Engineer: Which surface of the target does the binder cover?

Analyst: It covers a patch of strands, loops and neighboring helices on a MarR family DNA-binding transcriptional regulator from Oscillospiraceae, where acidic and nonpolar side chains lie close together. All structures here are modeled, and the effects on binding are estimates that no experiment has tested.

Engineer: The target sequence is: MELNDCINFELNSVQNAVFNYFKGKLSPYDVTPIQYALLKCLWTEDMQTPTQLAQTLHLDTSSITGILARLEKKELIERIYNQQDRRSIHVHLLESGVALQKPIEDAIMEANKEIITGIDPEDYKFFRSQLKIIEANAKSK

The starting minibinder, our first parent, is: GEEESEEDKEARKELKKAIKEAVKEIKEALKGLPETELVEEAKGKIRSLERIYDFLDDGGRPDFAEMRKSVERYIYEAESYAQEAIEAAEESLQ

What happens with R47H in the binder's second helix?

Analyst: Binder R47 rests against target E45 and forms a salt bridge with it. The variant underperforms badly in silico. It has no reliable placement on the target, perhaps because histidine is too short and too seldom charged to keep that bridge.

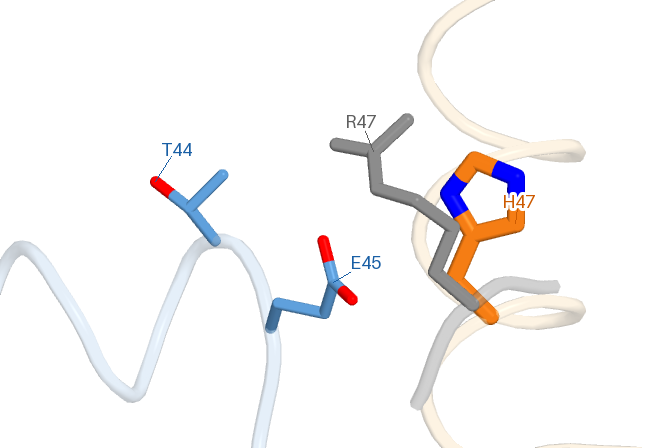
Binder edit R47H is shown near target T44 and E45, with the old side chain gray, the new one orange and target residues blue. Only one of the repeated predictions is pictured each time, with dashes for its possible hydrogen bonds; the description keeps to bonds found in a majority of the models.

Engineer: And R47K?

Analyst: Lysine replaces the same partner of target E45 and is predicted to destabilize the complex. The binding pose is uncertain, which suggests that arginine's reach and forked tip matter beyond its charge.

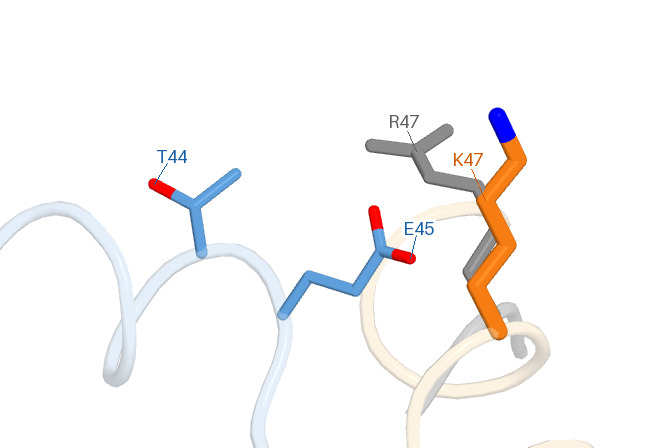
Binder edit R47K is shown near target T44 and E45.

Engineer: What about Y74L, in the third helix?

Analyst: Binder Y74 lies against target D46 and hydrogen bonds to it. The variant performs about the same in silico, so the parent stays. Leucine finds no lasting contact, and binder P62 and M67 let go of target I80 and M47, respectively. The tyrosine appears dispensable.

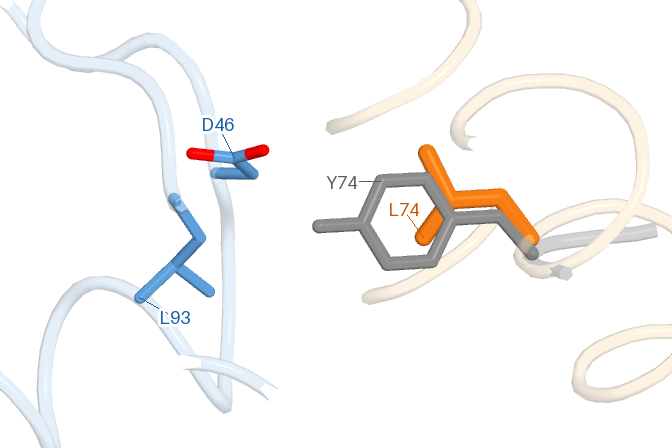
Binder edit Y74L is shown with target D46 and L93.

Engineer: How does R51Q fare?

Analyst: From the second helix, binder R51 lies along target E45, M47 and Q48, with a salt bridge to E45 and a hydrogen bond to Q52. Glutamine underperforms in silico. It hydrogen bonds to target E45 and touches M47, probably too little to repay the lost bridge and reach. Binder P62 and M67 again release target I80 and M47.

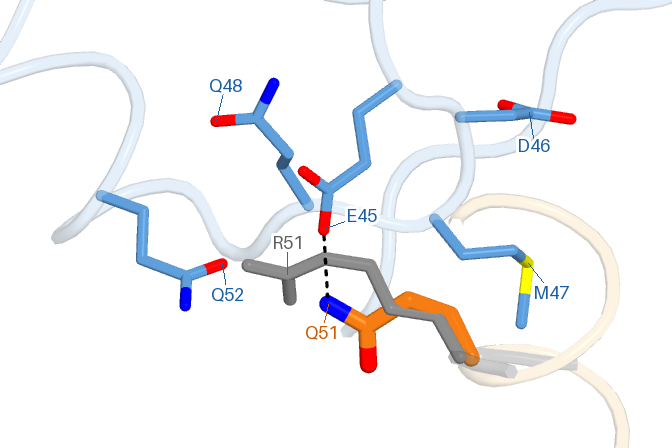
Binder edit R51Q is shown with target E45, M47, Q48 and Q52.

Engineer: What about M67L with S70R?

Analyst: Both sit in the third helix, where binder M67 touches target M47 and H92, and binder S70 hydrogen bonds to that histidine. The pair is predicted to destabilize the complex severely. No dependable pose emerges. Branched leucine or bulky arginine might fit poorly around target H92, but their effects cannot be separated.

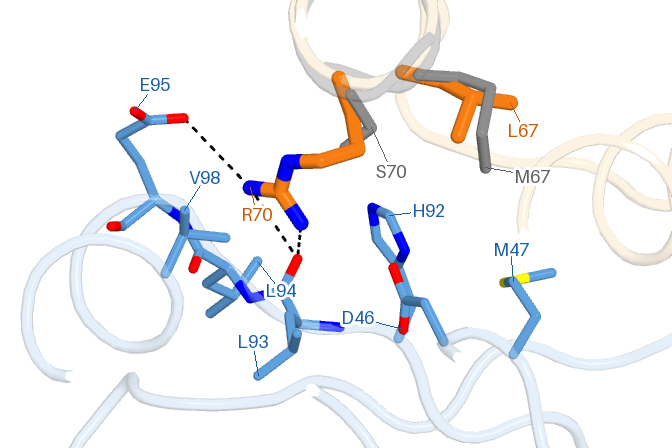
Binder edits M67L and S70R are shown with target M47, H92 and E95.

Engineer: What does R51S do?

Analyst: It removes the arginine spanning target E45, M47, Q48 and Q52, and the variant underperforms in silico. Serine only hydrogen bonds to target E45 and seems too small to cover M47. Binder S48 also loses its packing against target D46, as does binder P62 against target I80.

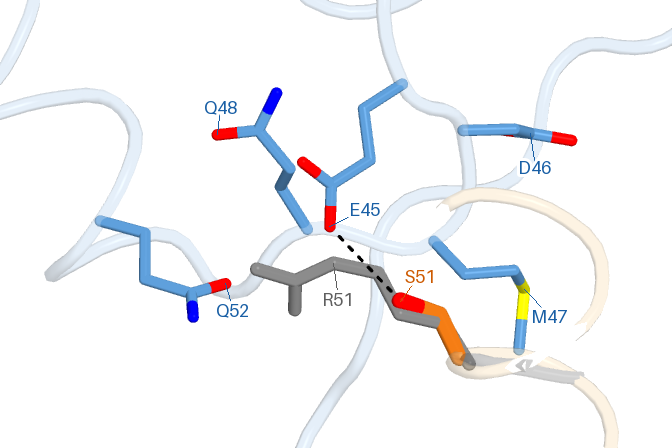
Binder edit R51S is shown with target E45, D46 and M47.

Engineer: And K45E together with R51H?

Analyst: Binder K45, in the second helix, grazes target W43 and Q101, while binder R51 bridges to target E45. This variant underperforms by a wide margin in silico and lacks a trustworthy pose. Removing two positive charges and adding a negative one may suit this acidic patch poorly, though neither edit can be singled out.

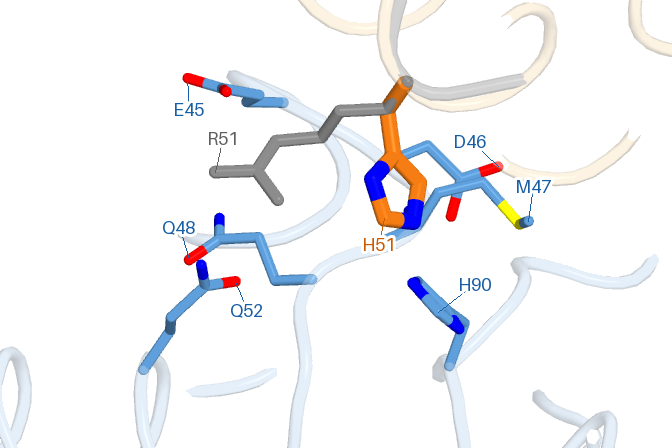
Binder edit R51H is shown near target E45, D46 and M47, with the variant laid onto the parent's pose.

Engineer: What about R51N?

Analyst: This also replaces the arginine that bridges to target E45 and contacts M47, Q48 and Q52. The edit is predicted to stabilize the complex, and the variant becomes the parent. Asparagine hydrogen bonds to target E45 and the backbone of D46 while resting on M47, although binder P62 leaves target I80. Arginine, glutamine and serine all lack that backbone bond, so an amide at just this length is the likely advantage.

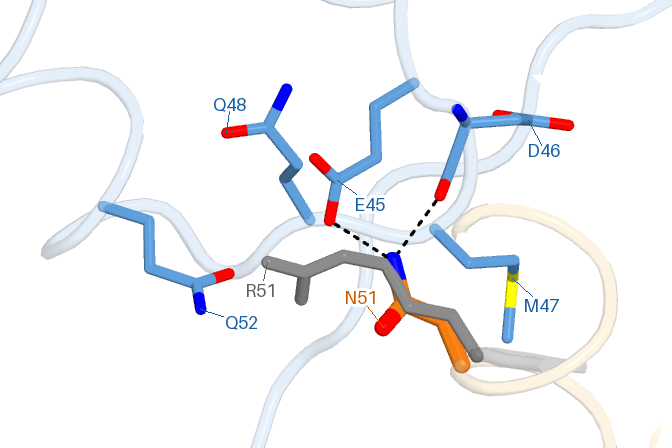
Binder edit R51N is shown with target E45, D46 and M47.

Engineer: On that parent, what do F55L and Y74H do?

Analyst: Binder F55, in the second helix, covers target M47, I80, Y81, N82 and H90, and binder Y74 bonds to target D46. Together the edits underperform in silico. Histidine keeps the tyrosine's contacts, but leucine misses target Y81 and N82, and binder S70 loses its bond to target H92. Reduced coverage could explain this, though neither edit is isolated.

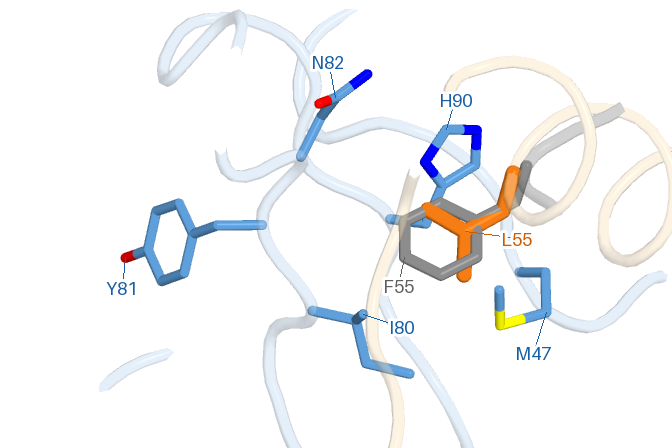
Binder edit F55L is shown with target M47, I80, Y81, N82 and H90.

Engineer: How about N51R with R61N?

Analyst: Binder N51 holds target E45, D46 and M47, while R61, in the binder's loop, brushes target Q83. The combination is predicted to destabilize the complex. The restored arginine regains its old contacts and binder N61 settles against target Q83, but binder I52 leaves target M47. Losing asparagine's bond to the target D46 backbone plausibly contributes.

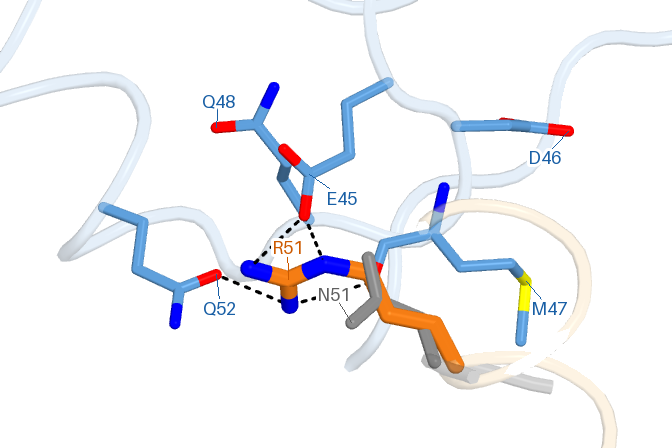
Binder edit N51R is shown with target E45, D46, M47 and Q52.

Engineer: And N51H with R73Y?

Analyst: These replace the same asparagine and binder R73, which leans on target V98 from the third helix. In silico, the variant underperforms heavily. Tyrosine still meets target V98, and histidine keeps target E45 and M47 but misses the D46 backbone. Target E95 gains a salt bridge with binder K69 but also has the like-charged binder E66 nearby. The missing bond and that repulsion may both count, though the contacts hardly explain so large a drop.

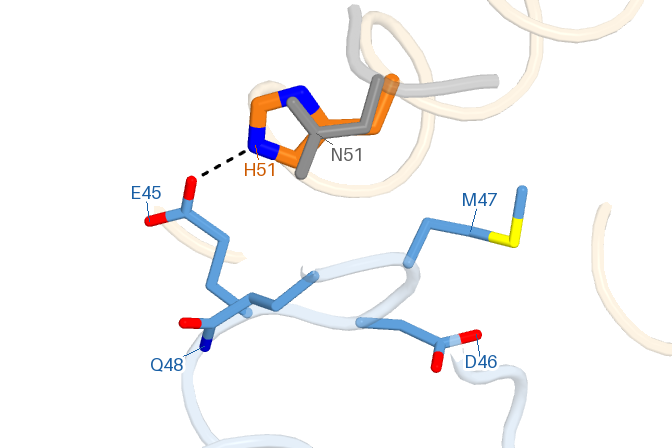
Binder edit N51H is shown with target E45, D46 and M47.

Engineer: What follows from N51L and D58N?

Analyst: Binder N51 bonds to target E45 and D46, while binder D58, ending the second helix, skims target N82 and Q84. The edits are predicted to destabilize the complex greatly, and the placement is unresolved. Leucine's side chain cannot hydrogen bond, a likely cost, but D58N may share responsibility.

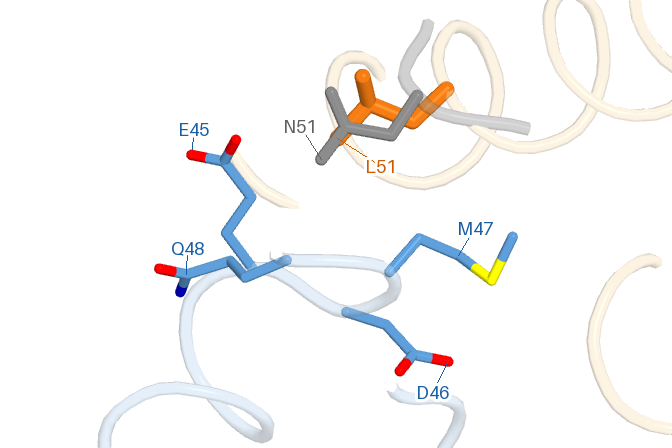
Binder edit N51L is shown with target E45, D46 and M47.

Engineer: What about I52Y with Y74K?

Analyst: Binder I52, in the second helix, sits against target M47, and binder Y74 against target D46. The variant underperforms sharply in silico, with no convincing pose. Tyrosine might crowd the methionine, although the lysine's share is unknown.

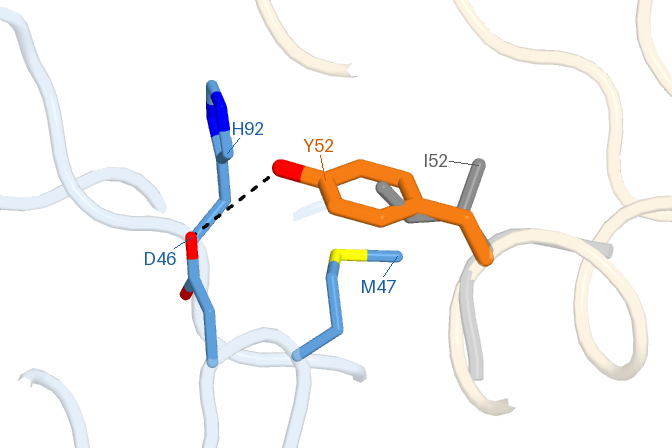
Binder edit I52Y is shown with target D46, M47 and H92.

Engineer: How do D58Y and G59Q fare?

Analyst: Binder D58 and the adjoining loop residue G59 only graze target N82 and Q84. This pair underperforms in silico. Binder Y58 bonds through its backbone to target N82, while the glutamine remains peripheral. The contacts do not explain the loss, though the loop may need glycine's flexibility.

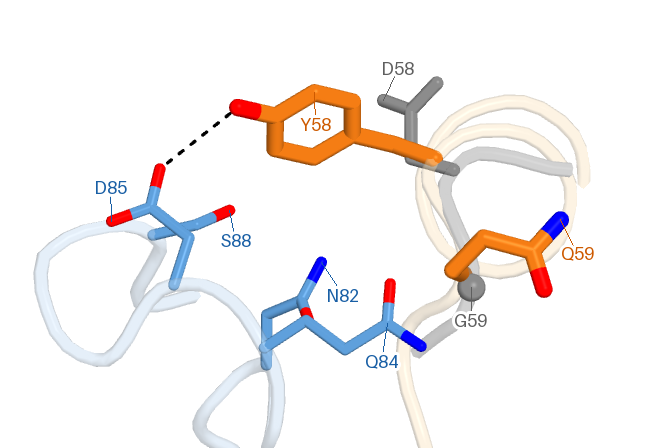
Binder edits D58Y and G59Q are shown with target N82 and Q84.

Engineer: And S70Q with Y74R?

Analyst: Binder S70 and Y74 hydrogen bond to target H92 and D46, respectively. Replacing both is predicted to destabilize the complex markedly, and no pose is dependable. Both variants that enlarge binder S70 fare poorly, hinting at limited room, but each carries another edit.

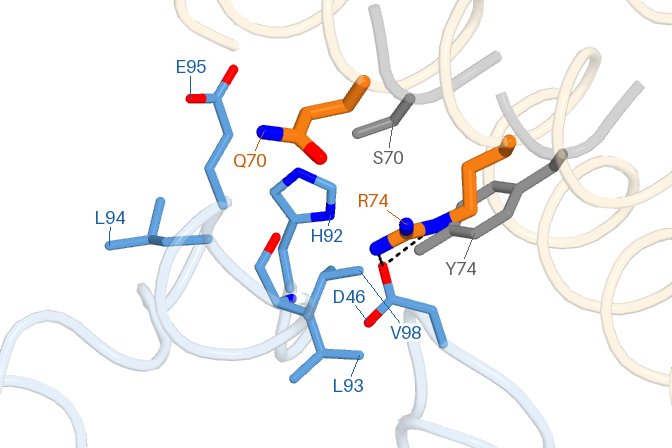
Binder edits S70Q and Y74R are shown with target D46, H92 and V98.

Engineer: What does S48H do?

Analyst: Binder S48, in the second helix, nestles against target D46 and hydrogen bonds to its backbone. Histidine underperforms drastically in silico. The binder has no clear placement, probably because a ring cannot fit where the small hydroxyl reaches the backbone.

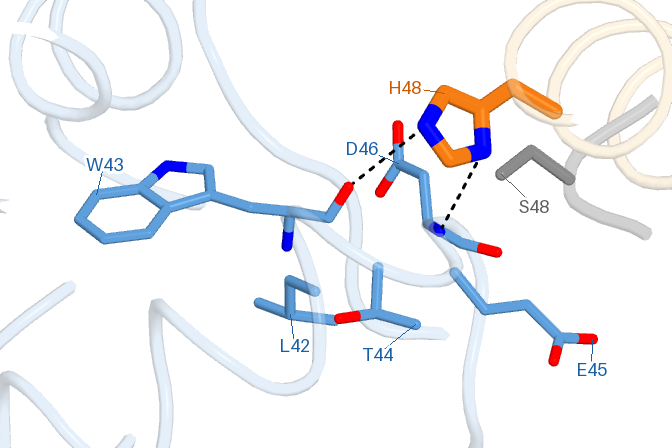
Binder edit S48H is shown with target W43, E45 and D46.

Engineer: How about G59T with G60Y?

Analyst: Both binder loop glycines lightly touch target N82, and binder G59 also brushes target Q84. The pair is predicted to destabilize the complex. Threonine hydrogen bonds to target N82, pairs backbones with Q83 and touches Q84, while tyrosine meets target Y81 and N82 and hydrogen bonds to H90. Binder M67, however, loses target M47. That loss, or strain in a loop deprived of its glycines, may outweigh the added contacts.

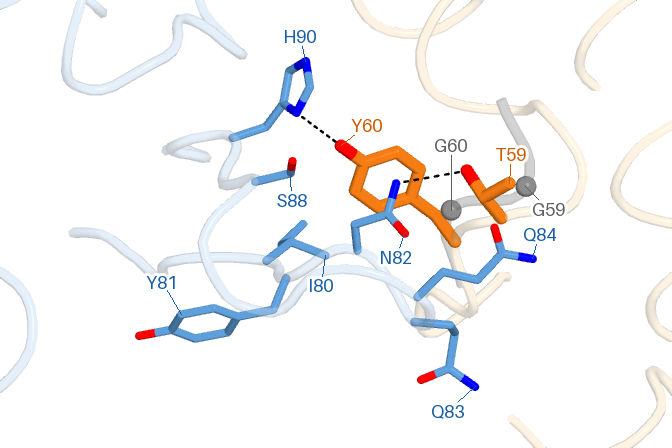
Binder edits G59T and G60Y are shown with target Y81, N82, Q83, Q84 and H90.

Engineer: What about E66R with Y74L?

Analyst: Binder E66, in the third helix, has no persistent target contact, while binder Y74 bonds to target D46. The variant outperforms the parent in silico, and both edits are kept. Arginine forms a salt bridge with target E78 and lies against E78, H92 and L94, while leucine finds no steady partner. Since Y74L alone is neutral on the starting design, E66R probably supplies the gain by pairing with an acid that glutamate would repel.

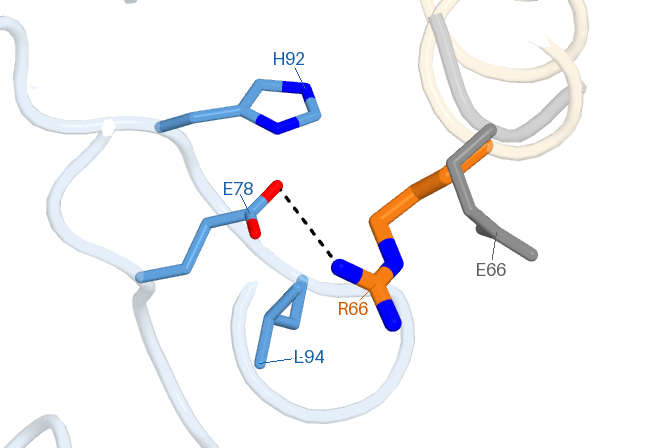
Binder edit E66R is shown with target E78, H92 and L94.

Engineer: Which design is best overall?

Analyst: The best carries R51N, E66R and Y74L, and far outperforms the start in silico. Its sequence is: GEEESEEDKEARKELKKAIKEAVKEIKEALKGLPETELVEEAKGKIRSLENIYDFLDDGGRPDFARMRKSVERLIYEAESYAQEAIEAAEESLQ

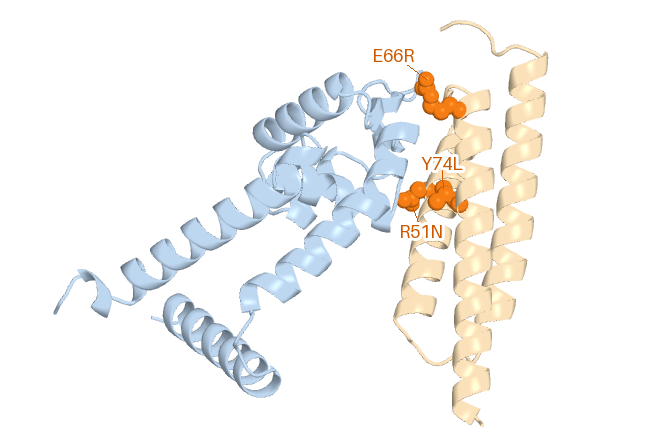
The final complex is shown with the target pale blue, the binder pale orange and the side chains changed from the start as orange spheres.

Engineer: What does this target want from a binder?

Analyst: The predictions favor short polar side chains, binder S48 and N51, bonding to the target D46 backbone, and arginines at binder positions 47 and 66 pairing with target E45 and E78. Nonpolar binder I52, F55 and M67 surround target M47, and small binder S70 bonds to target H92, while binder position 74 needs no contact. The predictions disfavor replacing binder R47 or putting a ring at position 48 and, less certainly because the edits come in pairs, adding bulk at binder positions 52 and 70 or replacing the loop glycines.